The starting design is a 119-residue nanobody that sits against the strands, a loop and the helices of a DUF5622 domain-containing protein from Thermoprotei, using its framework as well as all three CDR loops. Every structure and outcome described here is computed, and none rests on a measurement.

Target sequence: MGLKHGKFIYVERADGFYVKVRLLKVRFGKKGKSSGDFNNPQNYVVLPFKTRKPPASAVVVKGQDLPDEVRRLVDAV

Starting nanobody: QVQLVESGGGLVQPGGSLRLSCAASGSLLSIYHTGWYRQAPGEQRESVASMLTDGDTFYADSVKGRFTISRDNAKNTVALQMNSLKPEDTAVYYCHALSKDPYNAAGYWGQGTQVTVSS

Predicted structure:
Amino acid sequence: MGLKHGKFIYVERADGFYVKVRLLKVRFGKKGKSSGDFNNPQNYVVLPFKTRKPPASAVVVKGQDLPDEVRRLVDAV
Amino acid sequence: QVQLVESGGGLVQPGGSLRLSCAASGSLLSIYHTGWYRQAPGEQRESVASMLTDGDTFYADSVKGRFTISRDNAKNTVALQMNSLKPEDTAVYYCHALSKDPYNAAGYWGQGTQVTVSS
């Protein structure tokens, strides 16, 4: 049984798609309140799911805010 | 490396059903996140349904309740059951496998199978 309340983010790509990503031990929070080890790629689960219309309440980040390894997976979706 | 081959597309009337299958070779699908995507003429390829290695599934809002993704590890296949088909579902459907390991980032695509929903 996995995490039931894991946080999701959407990563904006240059082609206009947003890729859904599950966060394990990190949070992209309110201004200046992000927490966890953002540089550890193992704290991200990149889902093979992209959309042009993320949920209105979604946390949206850019690839430059992620470890390079995660960004490369996001680009492979 | 994994090679993916889709099958099961065709012409169907609105309200009908089709089952797509994606056969993998060269590696086990069970070690990848998998998914189905579709592309209508003049549009970009969009996600339809996805399954993580742990079995969790995700669906586009437009197909929820009508489409079901499933995986058969013994046959090394992933399938998409499509019910209550609408003309808007007309597209080429692609199978996708995505590495779960960020230190080995790779995505693999099949060649696609055409689904046409028309009276």

Residues are numbered sequentially along each chain, not by an antibody scheme. The binder's His33, Tyr37, Ser50 and Leu98 gather around target Pro48. On one side, CDR2 places Phe58 against target Phe8, Lys20, Leu47 and Phe49, and pairs Asp56 with target Arg22. On the other, CDR3 lies across helical target residues including Pro41, Glu69 and Leu73. All mutations are in the binder, and each mutant is built from and compared with the incumbent, the best design so far.

The first mutant is Pro102Phe/Ala106Tyr, in CDR3. Pro102 rests against target Pro41, Glu69 and Leu73, while Ala106 grazes target Leu73 and Ala76. Predicted binding is weaker. The mutant cannot be placed on the target reliably. Two aromatic rings may be too bulky here, but their effects cannot be separated.

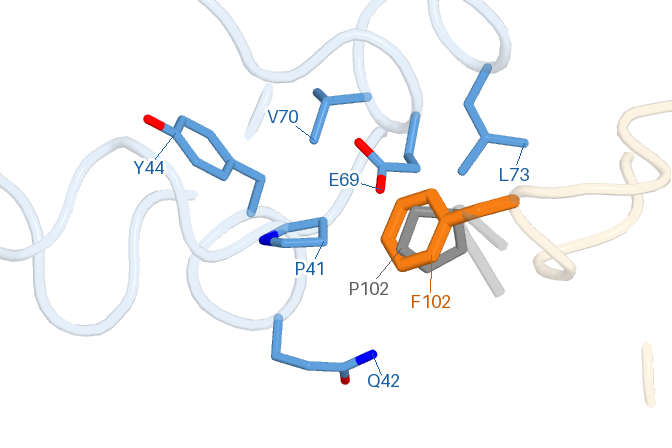
Pro102Phe near target Pro41, Glu69 and Leu73, with the old side chain in gray, the new one in orange and target residues in blue. These views use one predicted model apiece and draw its polar contacts as dashes; only those that persist from model to model count as bonds in the text.

Tyr59Arg changes a CDR2 residue that only brushes target Phe49. Predicted binding is essentially unchanged, and the starting design stays. Arginine makes the same faint contact, suggesting that this side chain contributes little to the interface.

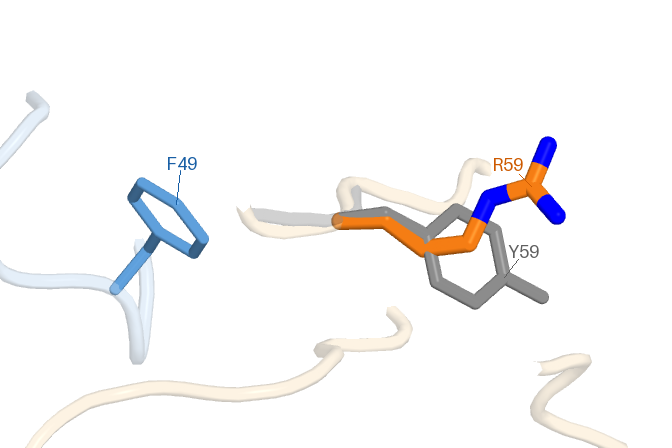
Tyr59Arg beside target Phe49.

Asp56Glu lengthens the CDR2 side chain that forms a salt bridge with target Arg22. The mutation is predicted to boost binding, and the mutant becomes the incumbent. Glutamate keeps the bridge and gains no new partner. Its extra methylene may let the charges meet with less strain, although the contacts alone do not explain the gain.

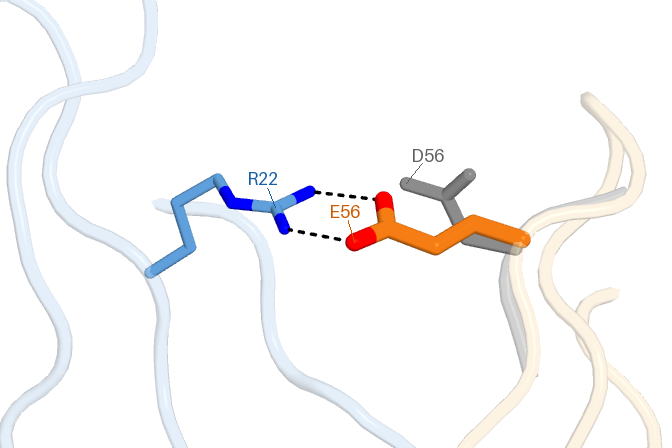
Asp56Glu beside target Arg22.

In CDR3, Lys100Pro replaces a residue in marginal contact with target Leu73. The mutant performs about as well as the incumbent in silico and is not kept. Proline touches Leu73 just as lightly, so the position appears to tolerate both a lost charge and a stiffer backbone.

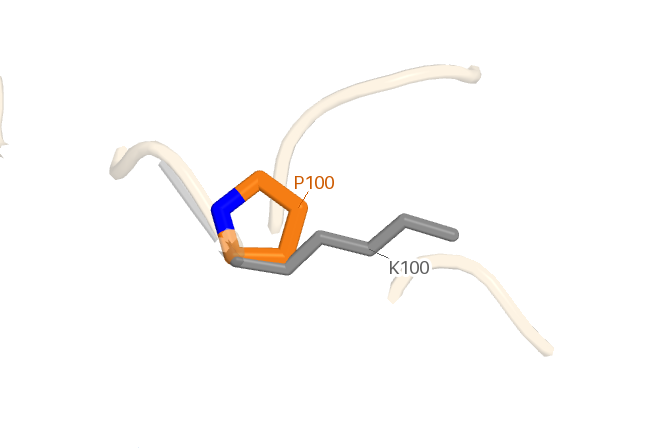
Lys100Pro, with no target residue near enough to be drawn.

Ser99Pro puts proline one residue earlier, where serine also skims target Leu73. Predicted binding is much weaker. No dependable bound arrangement emerges. Since serine offers so little contact, the likely cause is loop shape: proline restricts the backbone and removes its amide hydrogen, directly beside the binder's well-engaged Leu98.

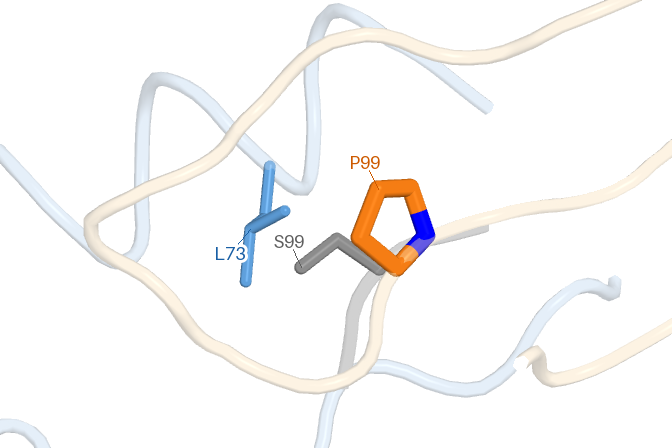
Ser99Pro beside target Leu73.

His33Val alters the CDR1 residue that leans on target Pro48. By the model, this mutant is far less likely to bind. Its position on the target is uncertain, so no new contacts can be read. Valine branches close to the backbone and has no polar group, and either feature may suit this site poorly.

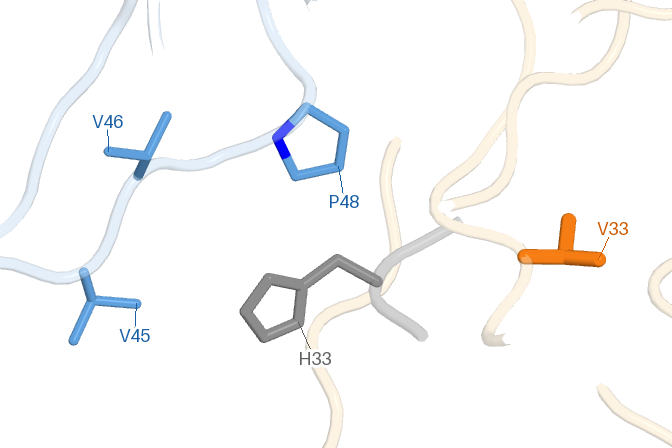
His33Val, laid onto the earlier design's pose, with target Val45, Val46 and Pro48.

Tyr103Ala removes a CDR3 ring that lies against target Pro41 and Glu69 in the incumbent. The change is predicted to diminish binding. Alanine makes no lasting contact with the target, probably because a methyl group cannot span the distance that the ring covers.

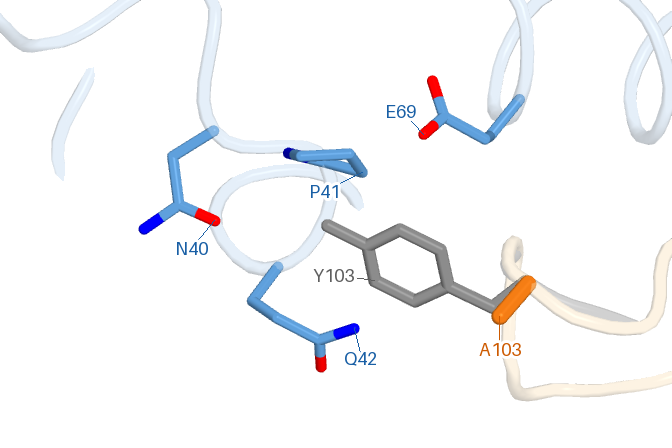
Tyr103Ala with target Asn40, Pro41, Gln42 and Glu69.

Tyr103Arg exchanges the same ring, on target Pro41 and Glu69, for a long, positively charged side chain. The mutant underperforms in silico. Arginine only grazes Glu69, and binder Phe58 loses its contact with target Lys20. Despite the opposite charges, no salt bridge appears, which suggests that a flat packing surface matters more here than charge.

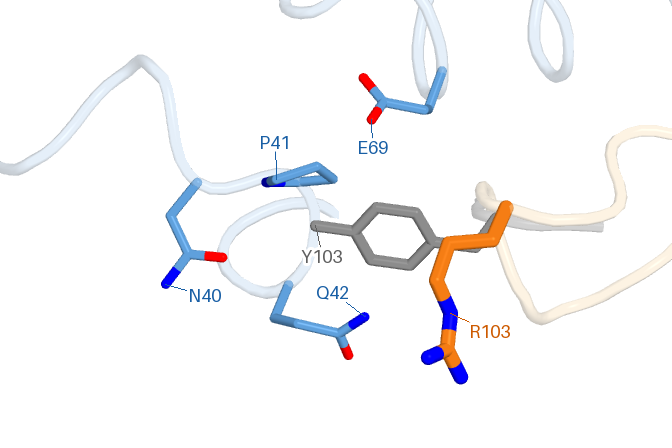
Tyr103Arg with target Asn40, Pro41, Gln42 and Glu69.

Pro102Arg replaces the proline seated among target Pro41, Glu69 and Leu73. Binding is predicted to be weaker. Arginine forms a hydrogen bond to the backbone of target Pro41 and touches Gln42, and binder Ser47 gains a backbone-to-backbone bond with target Lys50. However, binder Tyr37 and His96 both lose target Val77, and His96 loses its bond to the backbone of target Ala76. The new polar contacts apparently do not repay the disturbed fit.

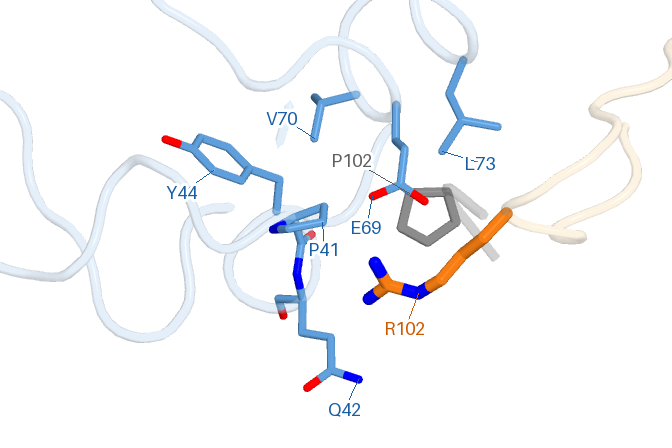
Pro102Arg with target Pro41, Gln42, Glu69 and Leu73.

Leu98Ser puts a small polar residue where the CDR3 leucine nestles among target Val46, Pro48, Leu73, Ala76 and Val77. The model rates the mutant less likely to bind. Serine retains only a light touch on Pro48. Binder Glu46 and Ser47 gain contacts with target Phe17 and Lys50, respectively, but binder Tyr37, Ser50 and His96 lose others. Leaving the hydrophobic patch uncovered is the probable cost.

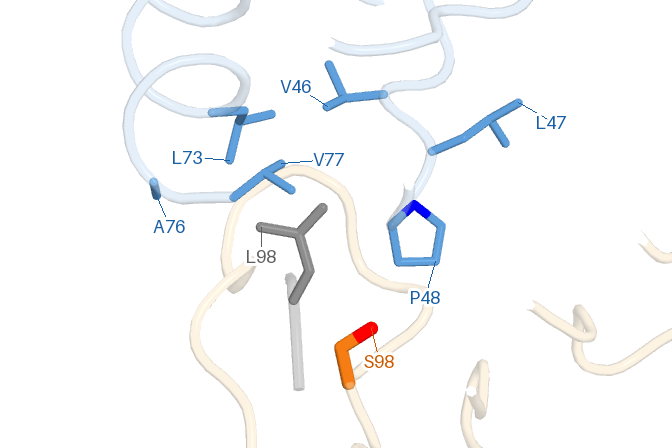
Leu98Ser among target Val46, Pro48, Leu73, Ala76 and Val77.

Ser50Ala removes the hydroxyl from a CDR2 residue that touches target Pro48 and hydrogen-bonds to its backbone. Predicted binding is stronger, and the mutation joins Asp56Glu in the incumbent. Alanine gives up the bond but still rests on Pro48. A hydroxyl must shed water to enter an interface, so a small nonpolar group may be the better bargain on this largely hydrophobic surface.

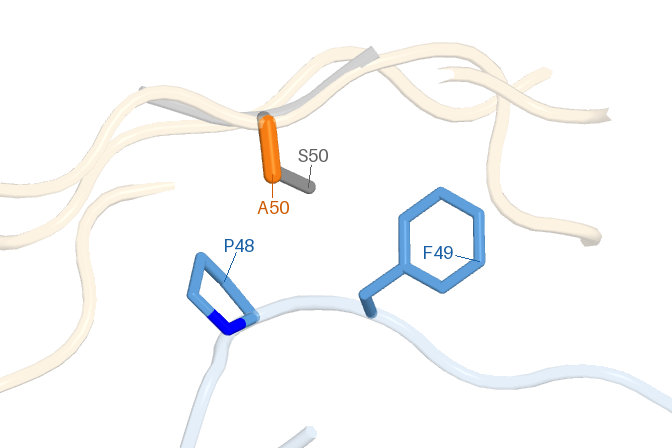
Ser50Ala beside target Pro48 and Phe49.

Tyr103Thr substitutes a short hydroxyl-bearing residue for the tyrosine, which now contacts target Pro41, Gln42 and Glu69. This is predicted to diminish binding. Threonine manages only a glancing contact with Glu69, so a hydroxyl without the ring's reach seems insufficient.

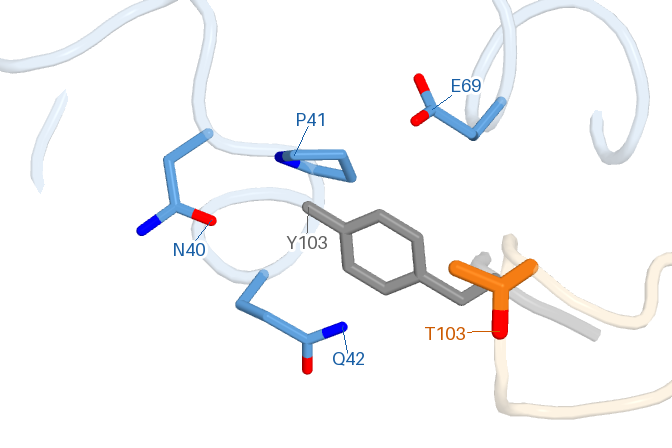
Tyr103Thr with target Asn40, Pro41, Gln42 and Glu69.

Tyr103Ile offers an aliphatic side chain in place of the ring on target Pro41, Gln42 and Glu69. In silico, the mutant underperforms by a wide margin. Isoleucine scarcely reaches Glu69, implying that hydrophobicity cannot stand in for the shape of tyrosine. The contacts do not explain why it fares worse than alanine, arginine or threonine.

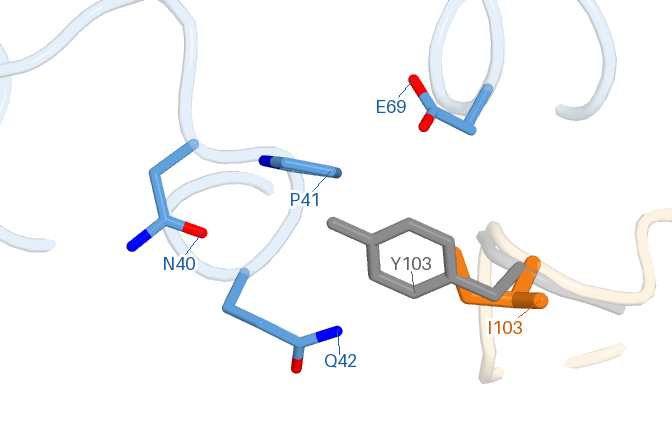
Tyr103Ile with target Asn40, Pro41, Gln42 and Glu69.

Leu52Ser/Ser99Pro combines changes in CDR2 and CDR3. In the incumbent, Leu52 lightly touches target Arg22, Leu47 and Pro48, and Ser99 skims target Leu73. Predicted binding is far weaker. Ser52 and Pro99 keep faint contacts with target Leu47 and Leu73, respectively, while binder His96 loses target Ala76 and Val77, and binder Leu98 loses Leu73. Ser99Pro is very damaging alone and could account for this by distorting CDR3, leaving the effect of Leu52Ser unknown.

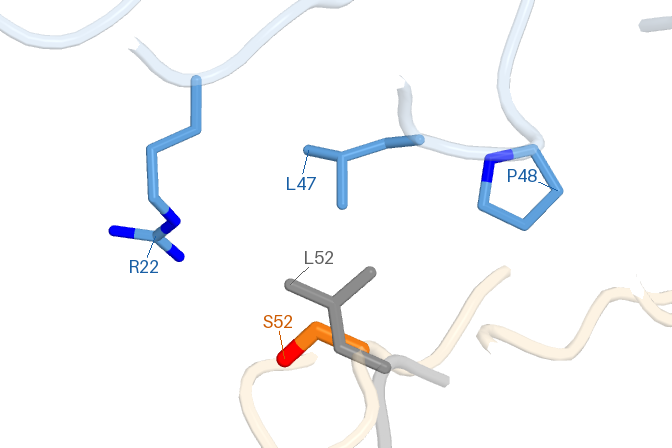
Leu52Ser with target Arg22, Leu47 and Pro48.

Asn104Ala trims a CDR3 residue that has no persistent contact with the target. The mutant is less likely to bind, by the model. The backbones of Ala104 and Pro102 gain hydrogen bonds to target Arg72, but binder His96 loses target Val77, and binder Leu98 loses target Leu73 and Ala76. Asparagine may help hold the loop in a favorable shape without itself engaging the target.

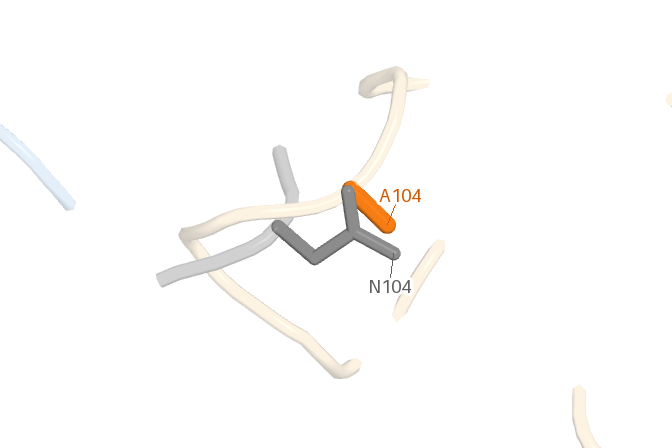
Asn104Ala, with no target residue near enough to be drawn.

His33Asn/Gly107Ser changes the CDR1 histidine on target Pro48 and a CDR3 glycine that just reaches target Ala76. The pair outperforms the incumbent in silico and is carried forward. Both new residues keep their predecessors' contacts. Binder Tyr37 and Ser47 gain packing against target Pro48 and Lys50, respectively, whereas binder His96 loses target Val77, and binder Leu98 loses target Ala76 and Val77. The nanobody may settle closer to the target's Pro48 to Lys50 segment, but neither mutation can be credited alone.

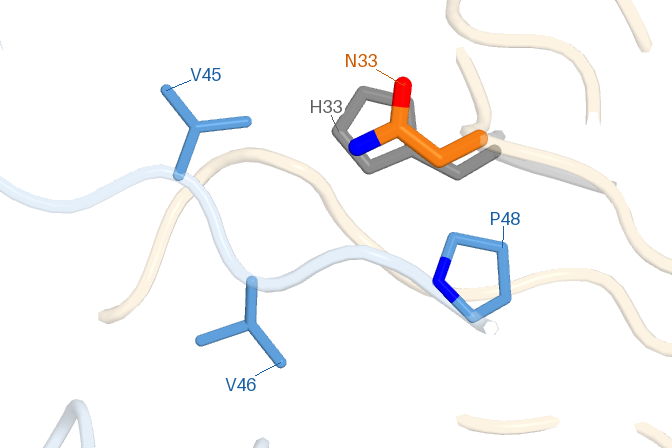
His33Asn with target Val45, Val46 and Pro48.

Gly35Arg adds a long, charged side chain at a CDR1 position that sits just within reach of target Pro48. It is predicted to diminish binding sharply. The model finds no convincing placement for the mutant. Glycine lies between binder Asn33 and Tyr37, both against Pro48, so there is probably no room for arginine.

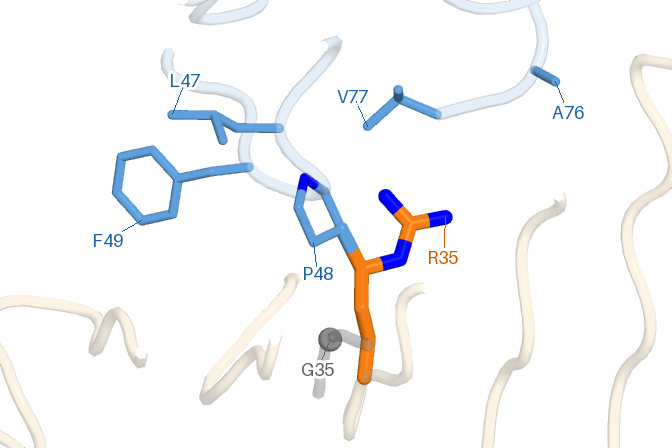
Gly35Arg with target Leu47, Pro48, Phe49, Ala76 and Val77.

The best design overall is His33Asn/Ser50Ala/Asp56Glu/Gly107Ser. Its predicted binding is far stronger than that of the starting nanobody, and its interface is modelled with confidence.

Final nanobody: QVQLVESGGGLVQPGGSLRLSCAASGSLLSIYNTGWYRQAPGEQRESVAAMLTDGETFYADSVKGRFTISRDNAKNTVALQMNSLKPEDTAVYYCHALSKDPYNAASYWGQGTQVTVSS

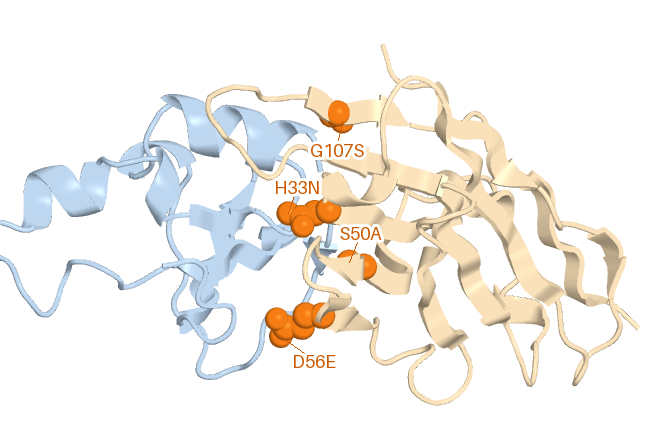
The final complex, with the target in pale blue, the binder in pale orange and the side chains that differ from the start as orange spheres.

The predictions favor a binder that closely encloses target Pro48 and covers the hydrophobic surface on either side. Around that proline, the binder is best served by alanine rather than serine at 50, glycine rather than arginine at 35, and a hydrophobic Leu98 that also reaches target Val46 and Leu73. Asparagine at 33 is favored in combination with serine at 107. Binder Tyr37 and Ser47 hydrogen-bond to the target backbone, and binder Phe58 covers the patch around target Phe8 and Phe49, although no mutant tests these three. Farther out, the model prefers glutamate at 56 opposite target Arg22, and the rings of Pro102 and Tyr103 against target Pro41 and Glu69.

The predictions argue against valine at binder position 33, proline at 99, arginine at 35 or 102, a small polar residue at 98, alanine at 104, and every nonaromatic replacement tried at 103. They also caution against judging a design by its hydrogen bonds: Pro102Arg and Asn104Ala add bonds yet weaken predicted binding, while Ser50Ala removes one and strengthens it.